# Antibody mutations against a RidA family protein

Target, a RidA family protein: MTLERTAVNPVAWSQELGFNQGELVSGETRTLYISGQTAMSAEGRPEHDGDIAAQLALSLDNVEGVLAAAGMSLGNLVRLNVYTTDVDALFPHYGVLAARLAAAAVAPTTTMLQVTRLAVPGQLVELEATAVA

Starting antibody Fv, numbered sequentially along each chain: VH: QVQLVQSGAEVKKPGASVKVSCKAFGYDFTGYYIHWVRQAPGQGLEWVGWIAAGNGITRYAQKFQGRVTMTRDTSISTAYMELSRLRSDDTAVYYCARSQLGFFAYFDSWGQGTMVTVSS VL: DIQMTQSPSSVSASVGDRVTIACQASQYIGKMLNWYQQRPGKAPQLLIYAADYLESGVPSRFSGSGSGTDFTLTINSLQPEDFATYYCQQGDFSLFTFGGGTKLEIK

All structures and outcomes here are computed predictions, not measurements.

## 1. Heavy-chain Y33R

Q: Heavy-chain Tyr33 hydrogen-bonds to the backbone of target Glu16. Does the Y33R mutant lose or gain predicted affinity relative to the starting design?

A: It loses a great deal, so the start remains the working design. Arg33 keeps the bond, but heavy-chain Gln100 loses its hydrogen bonds to the target backbone at Phe91, Tyr94 and Gly95. That indirect disturbance may explain the cost.

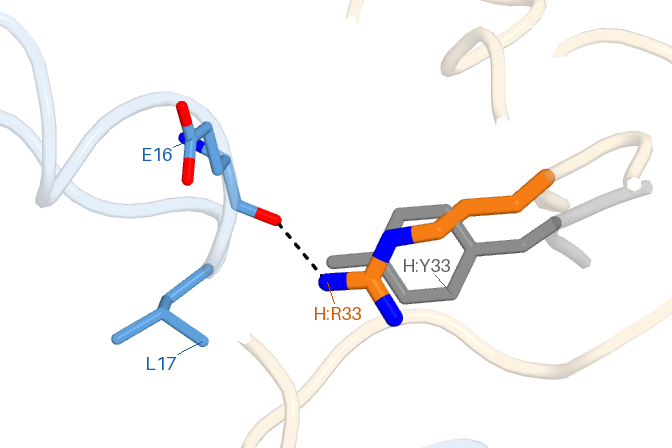
Heavy-chain Y33R, with the old side chain gray, the new one orange, and target Glu16 and Leu17 blue. Only one of the repeated predictions is pictured each time, with dashes for its possible hydrogen bonds; a bond that most other predictions lack is treated as absent in the text.

## 2. Light-chain F93W

Q: Light-chain Phe93 rests against target Leu17. Is F93W a help, a hindrance, or neither for predicted binding?

A: A help, and it joins the working design. Trp93 keeps Leu17 and also reaches target Trp13 and Glu16. Its larger ring system probably covers more of this helix.

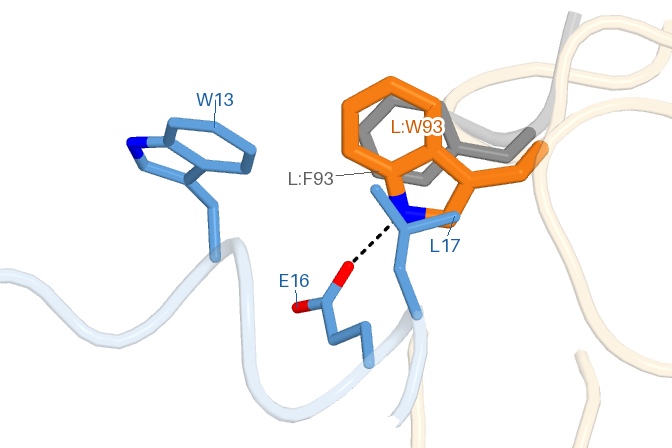
Light-chain F93W beside target Trp13, Glu16 and Leu17.

## 3. Heavy-chain G102W

Q: Heavy-chain Gly102 only grazes target Leu17 and Tyr94. Would G102W make a stronger or a weaker candidate?

A: Far weaker, the prediction suggests, and it is dropped. Trp102 cannot be placed reliably, so its contacts are unknown. The loop may need glycine's small size or backbone flexibility.

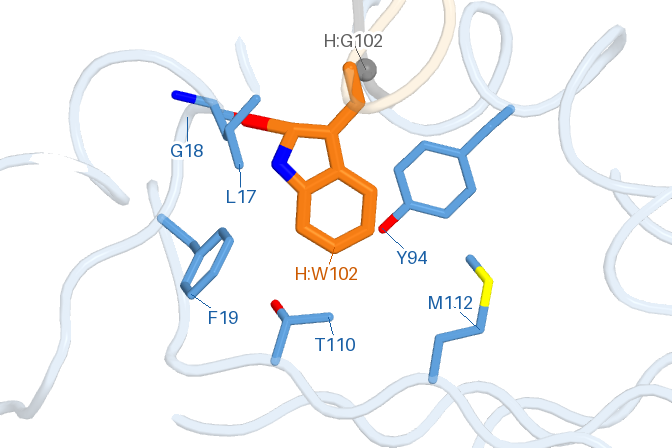
Heavy-chain G102W among target residues including Leu17, Phe19, Tyr94 and Met112.

## 4. Heavy-chain L101P and F103W

Q: Heavy-chain Leu101 touches target Ala98, while heavy-chain Phe103 nestles among Leu17, Phe19, Phe91, Tyr94 and Met112. Could L101P with F103W weaken the interaction?

A: Yes, a large loss is predicted, and neither is kept. Pro101 touches target Ala98 and Ala99, and heavy-chain Tyr32 also meets Ala99. Trp103 gains target Trp13 but leaves Tyr94 and Met112, and heavy-chain Gln100 loses its bonds to the target backbone. A rigid proline, a bulkier ring, or both may distort CDR-H3.

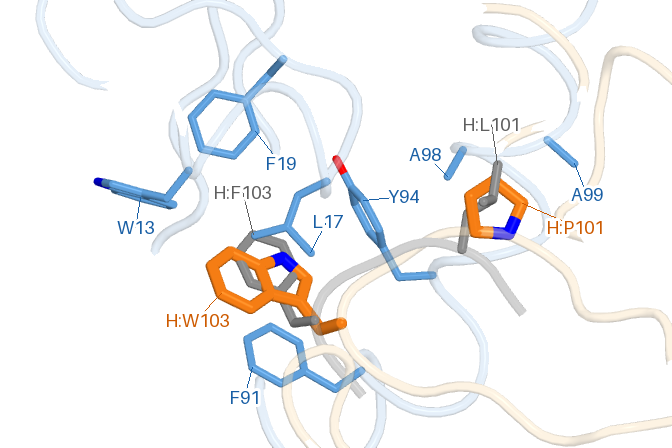
Heavy-chain L101P and F103W with target residues including Trp13, Phe91, Tyr94 and Ala98.

## 5. Heavy-chain F103L and Y106F

Q: Heavy-chain Phe103 occupies that hydrophobic patch, and heavy-chain Tyr106 lies against target Pro92, hydrogen-bonding to its backbone. Does F103L with Y106F weaken or strengthen the modelled association?

A: It weakens it, and both are dropped. Leu103 retains only target Leu17 and Phe91. Phe106 still touches Pro92 but has no hydroxyl to make the bond. Either loss could be responsible.

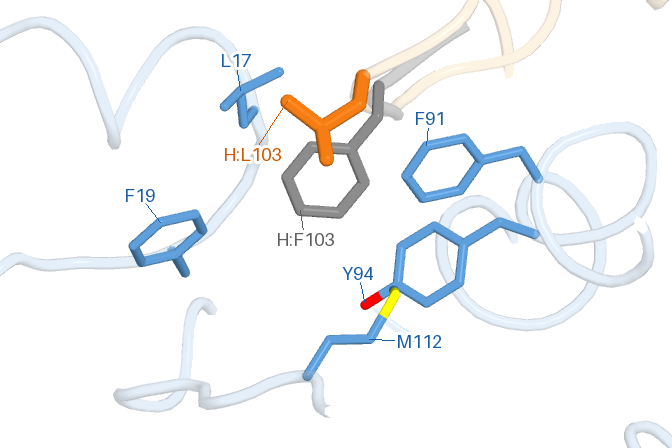
Heavy-chain F103L among target Leu17, Phe19, Phe91, Tyr94 and Met112.

## 6. Heavy-chain G54N

Q: Heavy-chain Gly54, in CDR-H2, makes no lasting target contact. Does G54N lose or gain predicted affinity?

A: It gains affinity in the model and enters the working design. Asn54 reaches target Ala102. Extending the interface apparently outweighs the loss of heavy-chain Gln100's bond to the backbone of target Tyr94.

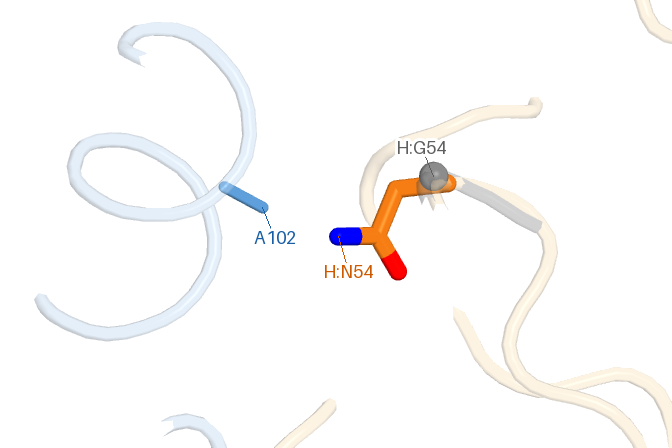
Heavy-chain G54N beside target Ala102.

## 7. Heavy-chain Y33R

Q: Heavy-chain Tyr33 still bonds to the backbone of target Glu16. With light-chain Trp93 and heavy-chain Asn54 present, is Y33R a help, a hindrance, or neither for predicted binding?

A: Neither, really, so tyrosine stays. Arg33 keeps the bond, this time without costing heavy-chain Gln100 any contacts. Its effect seems to depend on the rest of the antibody.

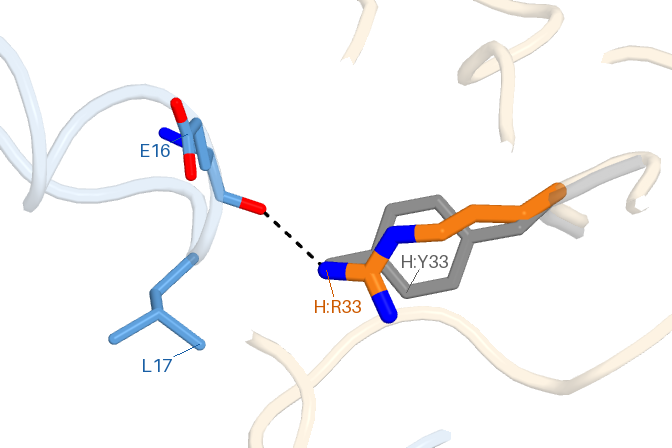
Heavy-chain Y33R near target Glu16 and Leu17.

## 8. Heavy-chain G31D and A52N

Q: Heavy-chain Gly31 brushes target Ala99, and heavy-chain Ala52 has no regular target partner. Would G31D with A52N make a stronger or a weaker candidate?

A: Neither; it is predicted to be equivalent and is not kept. Asp31 settles against Ala99, while Asn52 stays unengaged. Alanine's methyl group probably offers a charged side chain little.

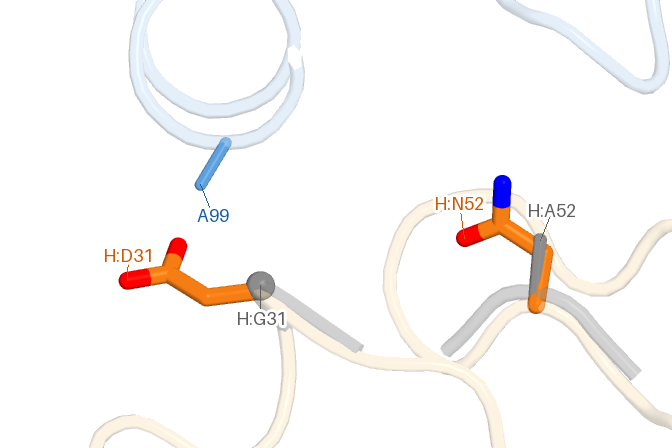
Heavy-chain G31D and A52N with target Ala99.

## 9. Heavy-chain I57L

Q: Heavy-chain Ile57 leans on target Gln15 and Glu16. Could I57L weaken the interaction?

A: Unlikely; predicted binding stays similar, and isoleucine remains. Leu57 touches the same residues, suggesting that either branched hydrocarbon suits this spot.

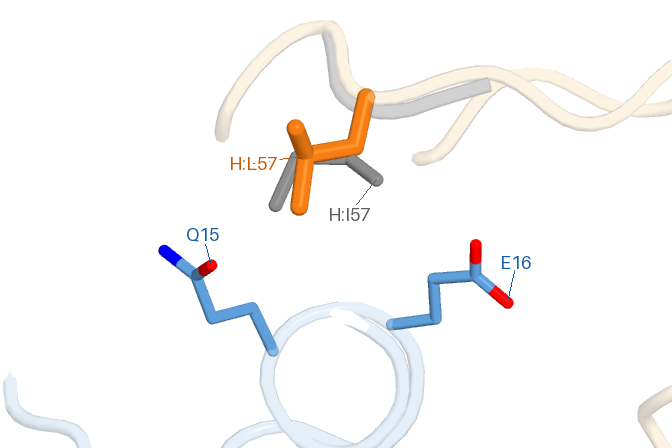
Heavy-chain I57L beside target Gln15 and Glu16.

## 10. Light-chain Y53R

Q: Light-chain Tyr53 skims target Ala89 and His93. Does Y53R weaken or strengthen the modelled association?

A: It does neither and is left out. Arg53 hydrogen-bonds to His93, but that may only repay the cost of displacing water from both polar groups.

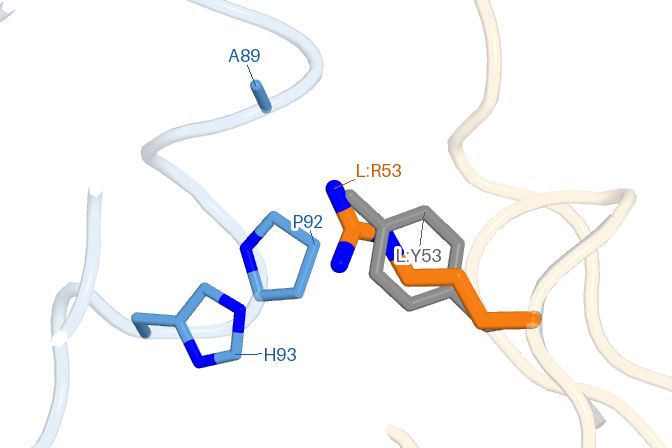
Light-chain Y53R near target Ala89, Pro92 and His93.

## 11. Heavy-chain F104N

Q: Heavy-chain Phe104 presses against target Phe91 and Pro92. Does F104N lose or gain predicted affinity?

A: It loses heavily and is rejected. Asn104 hardly reaches either residue, and neighbouring Phe103 loses target Phe19 and Met112. The ring probably both covers nonpolar surface and braces the loop, jobs ill suited to a small polar amide.

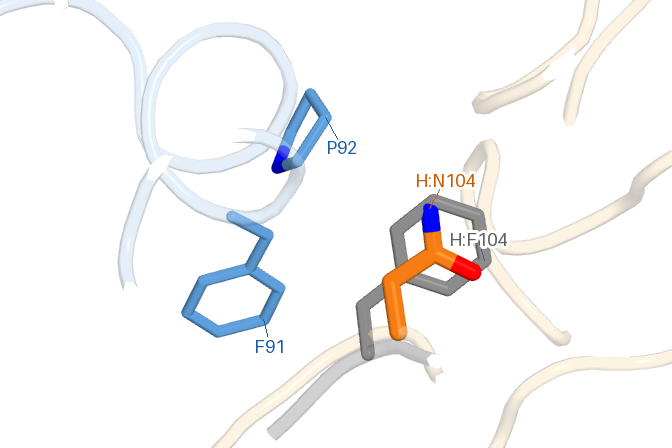
Heavy-chain F104N beside target Phe91 and Pro92.

## 12. Heavy-chain Q100Y

Q: Heavy-chain Gln100 sits against target Gly95 and hydrogen-bonds to the backbone there and at Phe91. What is the verdict on Q100Y: help, hindrance, or neither?

A: A severe hindrance to predicted binding, so glutamine stays. The model gives no trustworthy position for Tyr100. A bulky ring plausibly cannot reproduce the slender amide's bonds to the backbone.

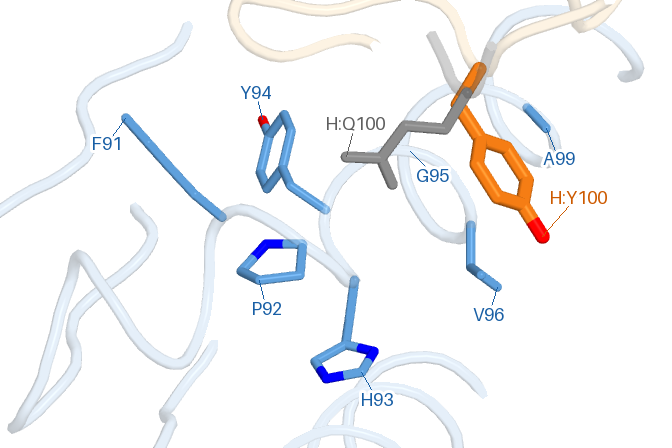
Heavy-chain Q100Y with target residues including Phe91, Pro92, Tyr94 and Gly95.

## 13. Heavy-chain Y33R and light-chain F96P

Q: Heavy-chain Tyr33 bonds to the backbone of target Glu16, while light-chain Phe96 has no persistent target contact. Would Y33R with F96P make a stronger or a weaker candidate?

A: Stronger, by prediction, and both enter the working design. Arg33 keeps the bond, Pro96 stays unengaged, and heavy-chain Phe103 loses target Phe19, so the contacts do not explain the gain. Y33R alone was neutral on this background, which points to F96P, either by itself or in partnership with the arginine.

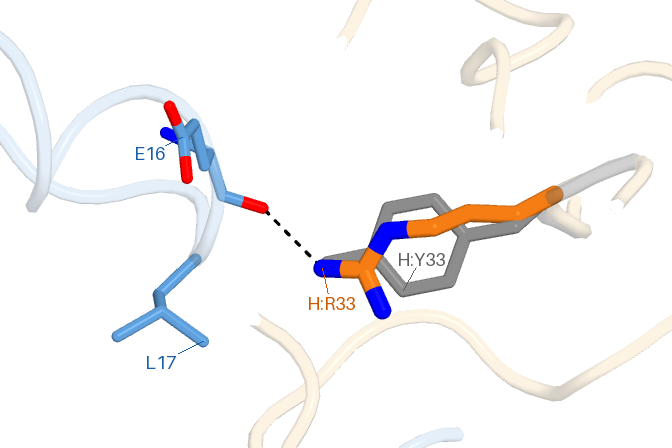
Heavy-chain Y33R with target Glu16 and Leu17.

## 14. Heavy-chain A52N

Q: Heavy-chain Ala52 still lacks a consistent target partner. Could A52N alone weaken the interaction?

A: Unlikely; binding is expected to stay similar, and alanine is retained. Asn52 finds no partner either. A hydrogen bond appears between the backbones of heavy-chain Leu101 and target Gly95, without evident benefit.

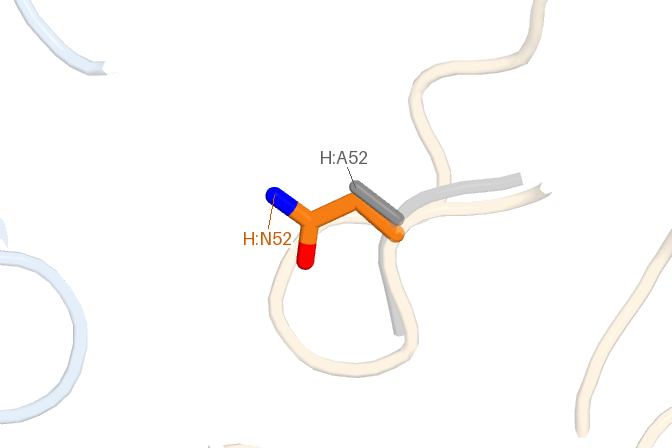
Heavy-chain A52N, with no target residue close enough to draw.

## 15. Light-chain G30R and Y49F

Q: Light-chain Gly30 just brushes target Asp88, and light-chain framework residue Tyr49 touches Pro92. Does G30R with Y49F weaken or strengthen the computed association?

A: It does neither, and the working design stands. Arg30 forms a salt bridge with Asp88 and contacts target Phe91, while Phe49 keeps Pro92. Desolvating and ordering the arginine may cancel its gains, or the mutations may offset each other.

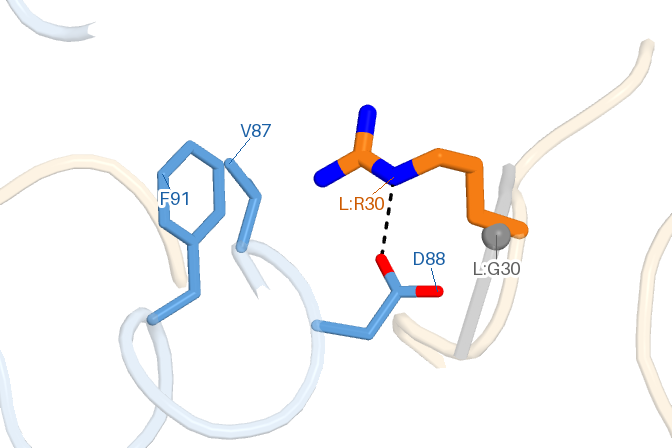
Light-chain G30R near target Val87, Asp88 and Phe91.

## 16. Heavy-chain G102W and light-chain Y49I

Q: Heavy-chain Gly102 lightly touches target Leu17 and Tyr94, and light-chain Tyr49 rests on Pro92. Does G102W with Y49I lose or gain predicted affinity?

A: It loses a great deal, and both are discarded. Trp102 bonds to the backbone of target Phe91 and contacts Phe91, Tyr94, Gly95 and Met112, while Ile49 meets His93 instead of Pro92. The antibody shifts, adding light-chain contacts, but heavy-chain Asn54 leaves target Ala102, Ile57 leaves Gln15, and Gln100 loses its bond to Phe91. Mutant 3 makes tryptophan's bulk the likely cause, though Y49I may contribute.

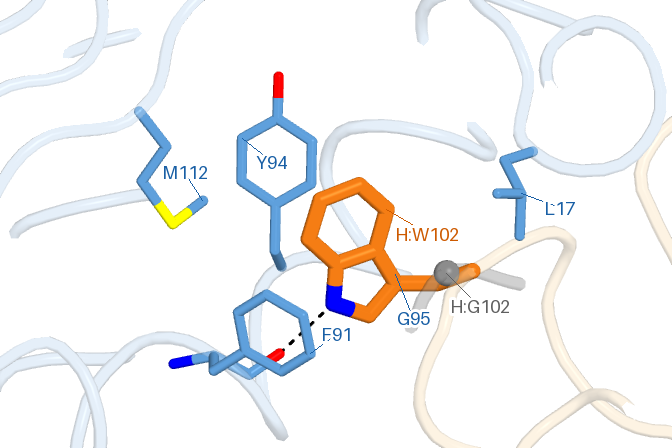
Heavy-chain G102W among target Leu17, Phe91, Tyr94, Gly95 and Met112.

## 17. Heavy-chain D28T

Q: Heavy-chain Asp28, in CDR-H1, makes no stable target contact. Is D28T a help, a hindrance, or neither for predicted binding?

A: Neither, and it is not adopted. Thr28 also goes unpartnered, probably lying too far from the target to matter.

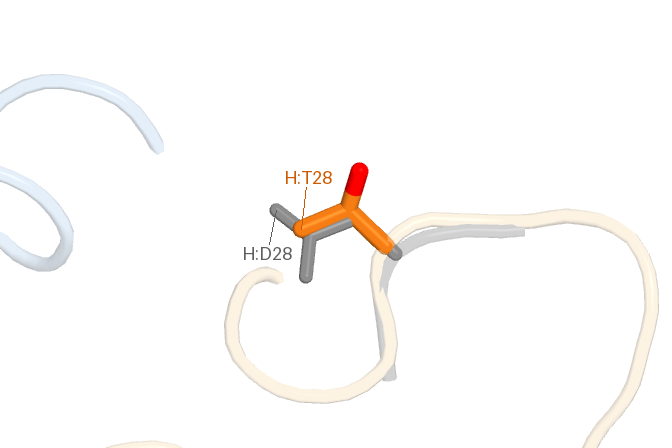
Heavy-chain D28T, with no target residue near enough to show.

## What this target wants from a binder

The best design overall is mutant 13: VH: QVQLVQSGAEVKKPGASVKVSCKAFGYDFTGYRIHWVRQAPGQGLEWVGWIAANNGITRYAQKFQGRVTMTRDTSISTAYMELSRLRSDDTAVYYCARSQLGFFAYFDSWGQGTMVTVSS VL: DIQMTQSPSSVSASVGDRVTIACQASQYIGKMLNWYQQRPGKAPQLLIYAADYLESGVPSRFSGSGSGTDFTLTINSLQPEDFATYYCQQGDWSLPTFGGGTKLEIK

It carries heavy-chain Y33R and G54N with light-chain F93W and F96P. It is predicted to bind far better than the start, and its interface is modelled with confidence.

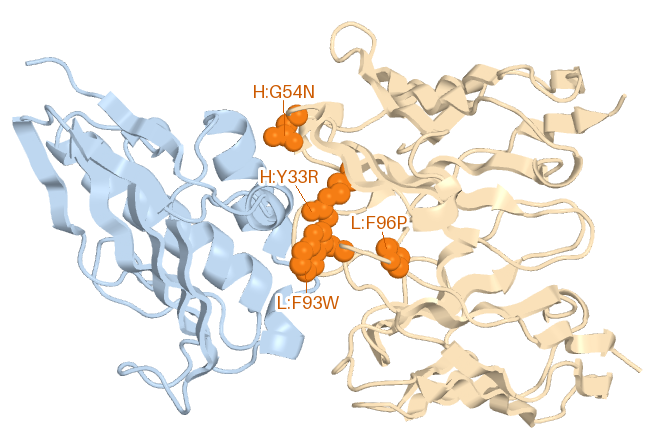
The final complex, with the target pale blue, the binder pale orange, and side chains that differ from the start as orange spheres.

The predictions favor an interface built around heavy-chain CDR-H3. Gln100 offers an amide to the target backbone at Phe91, Tyr94 and Gly95, and position 102 stays glycine. Phe103 sets an aromatic ring among target Leu17, Phe91, Tyr94 and Met112, while Phe104 covers Phe91 and Pro92. Nonpolar Leu101 and hydrogen-bonding Tyr106 also look worth keeping, although neither is tested alone.

Around this core, the models favor a broad aromatic at light-chain 93 against target Trp13 and Leu17, and asparagine at heavy-chain 54 reaching Ala102. Target Glu16 is held by heavy-chain Trp50, a salt bridge from heavy-chain Arg59, and a bond to its backbone from heavy-chain Arg33, a residue favored only alongside light-chain Pro96.

The predictions argue against bulky rings at heavy-chain 100 or 102 and a small polar residue at heavy-chain 104. Extra polar contacts to target Asp88 or His93 bring no clear gain, and new contacts tend not to pay when they displace the core.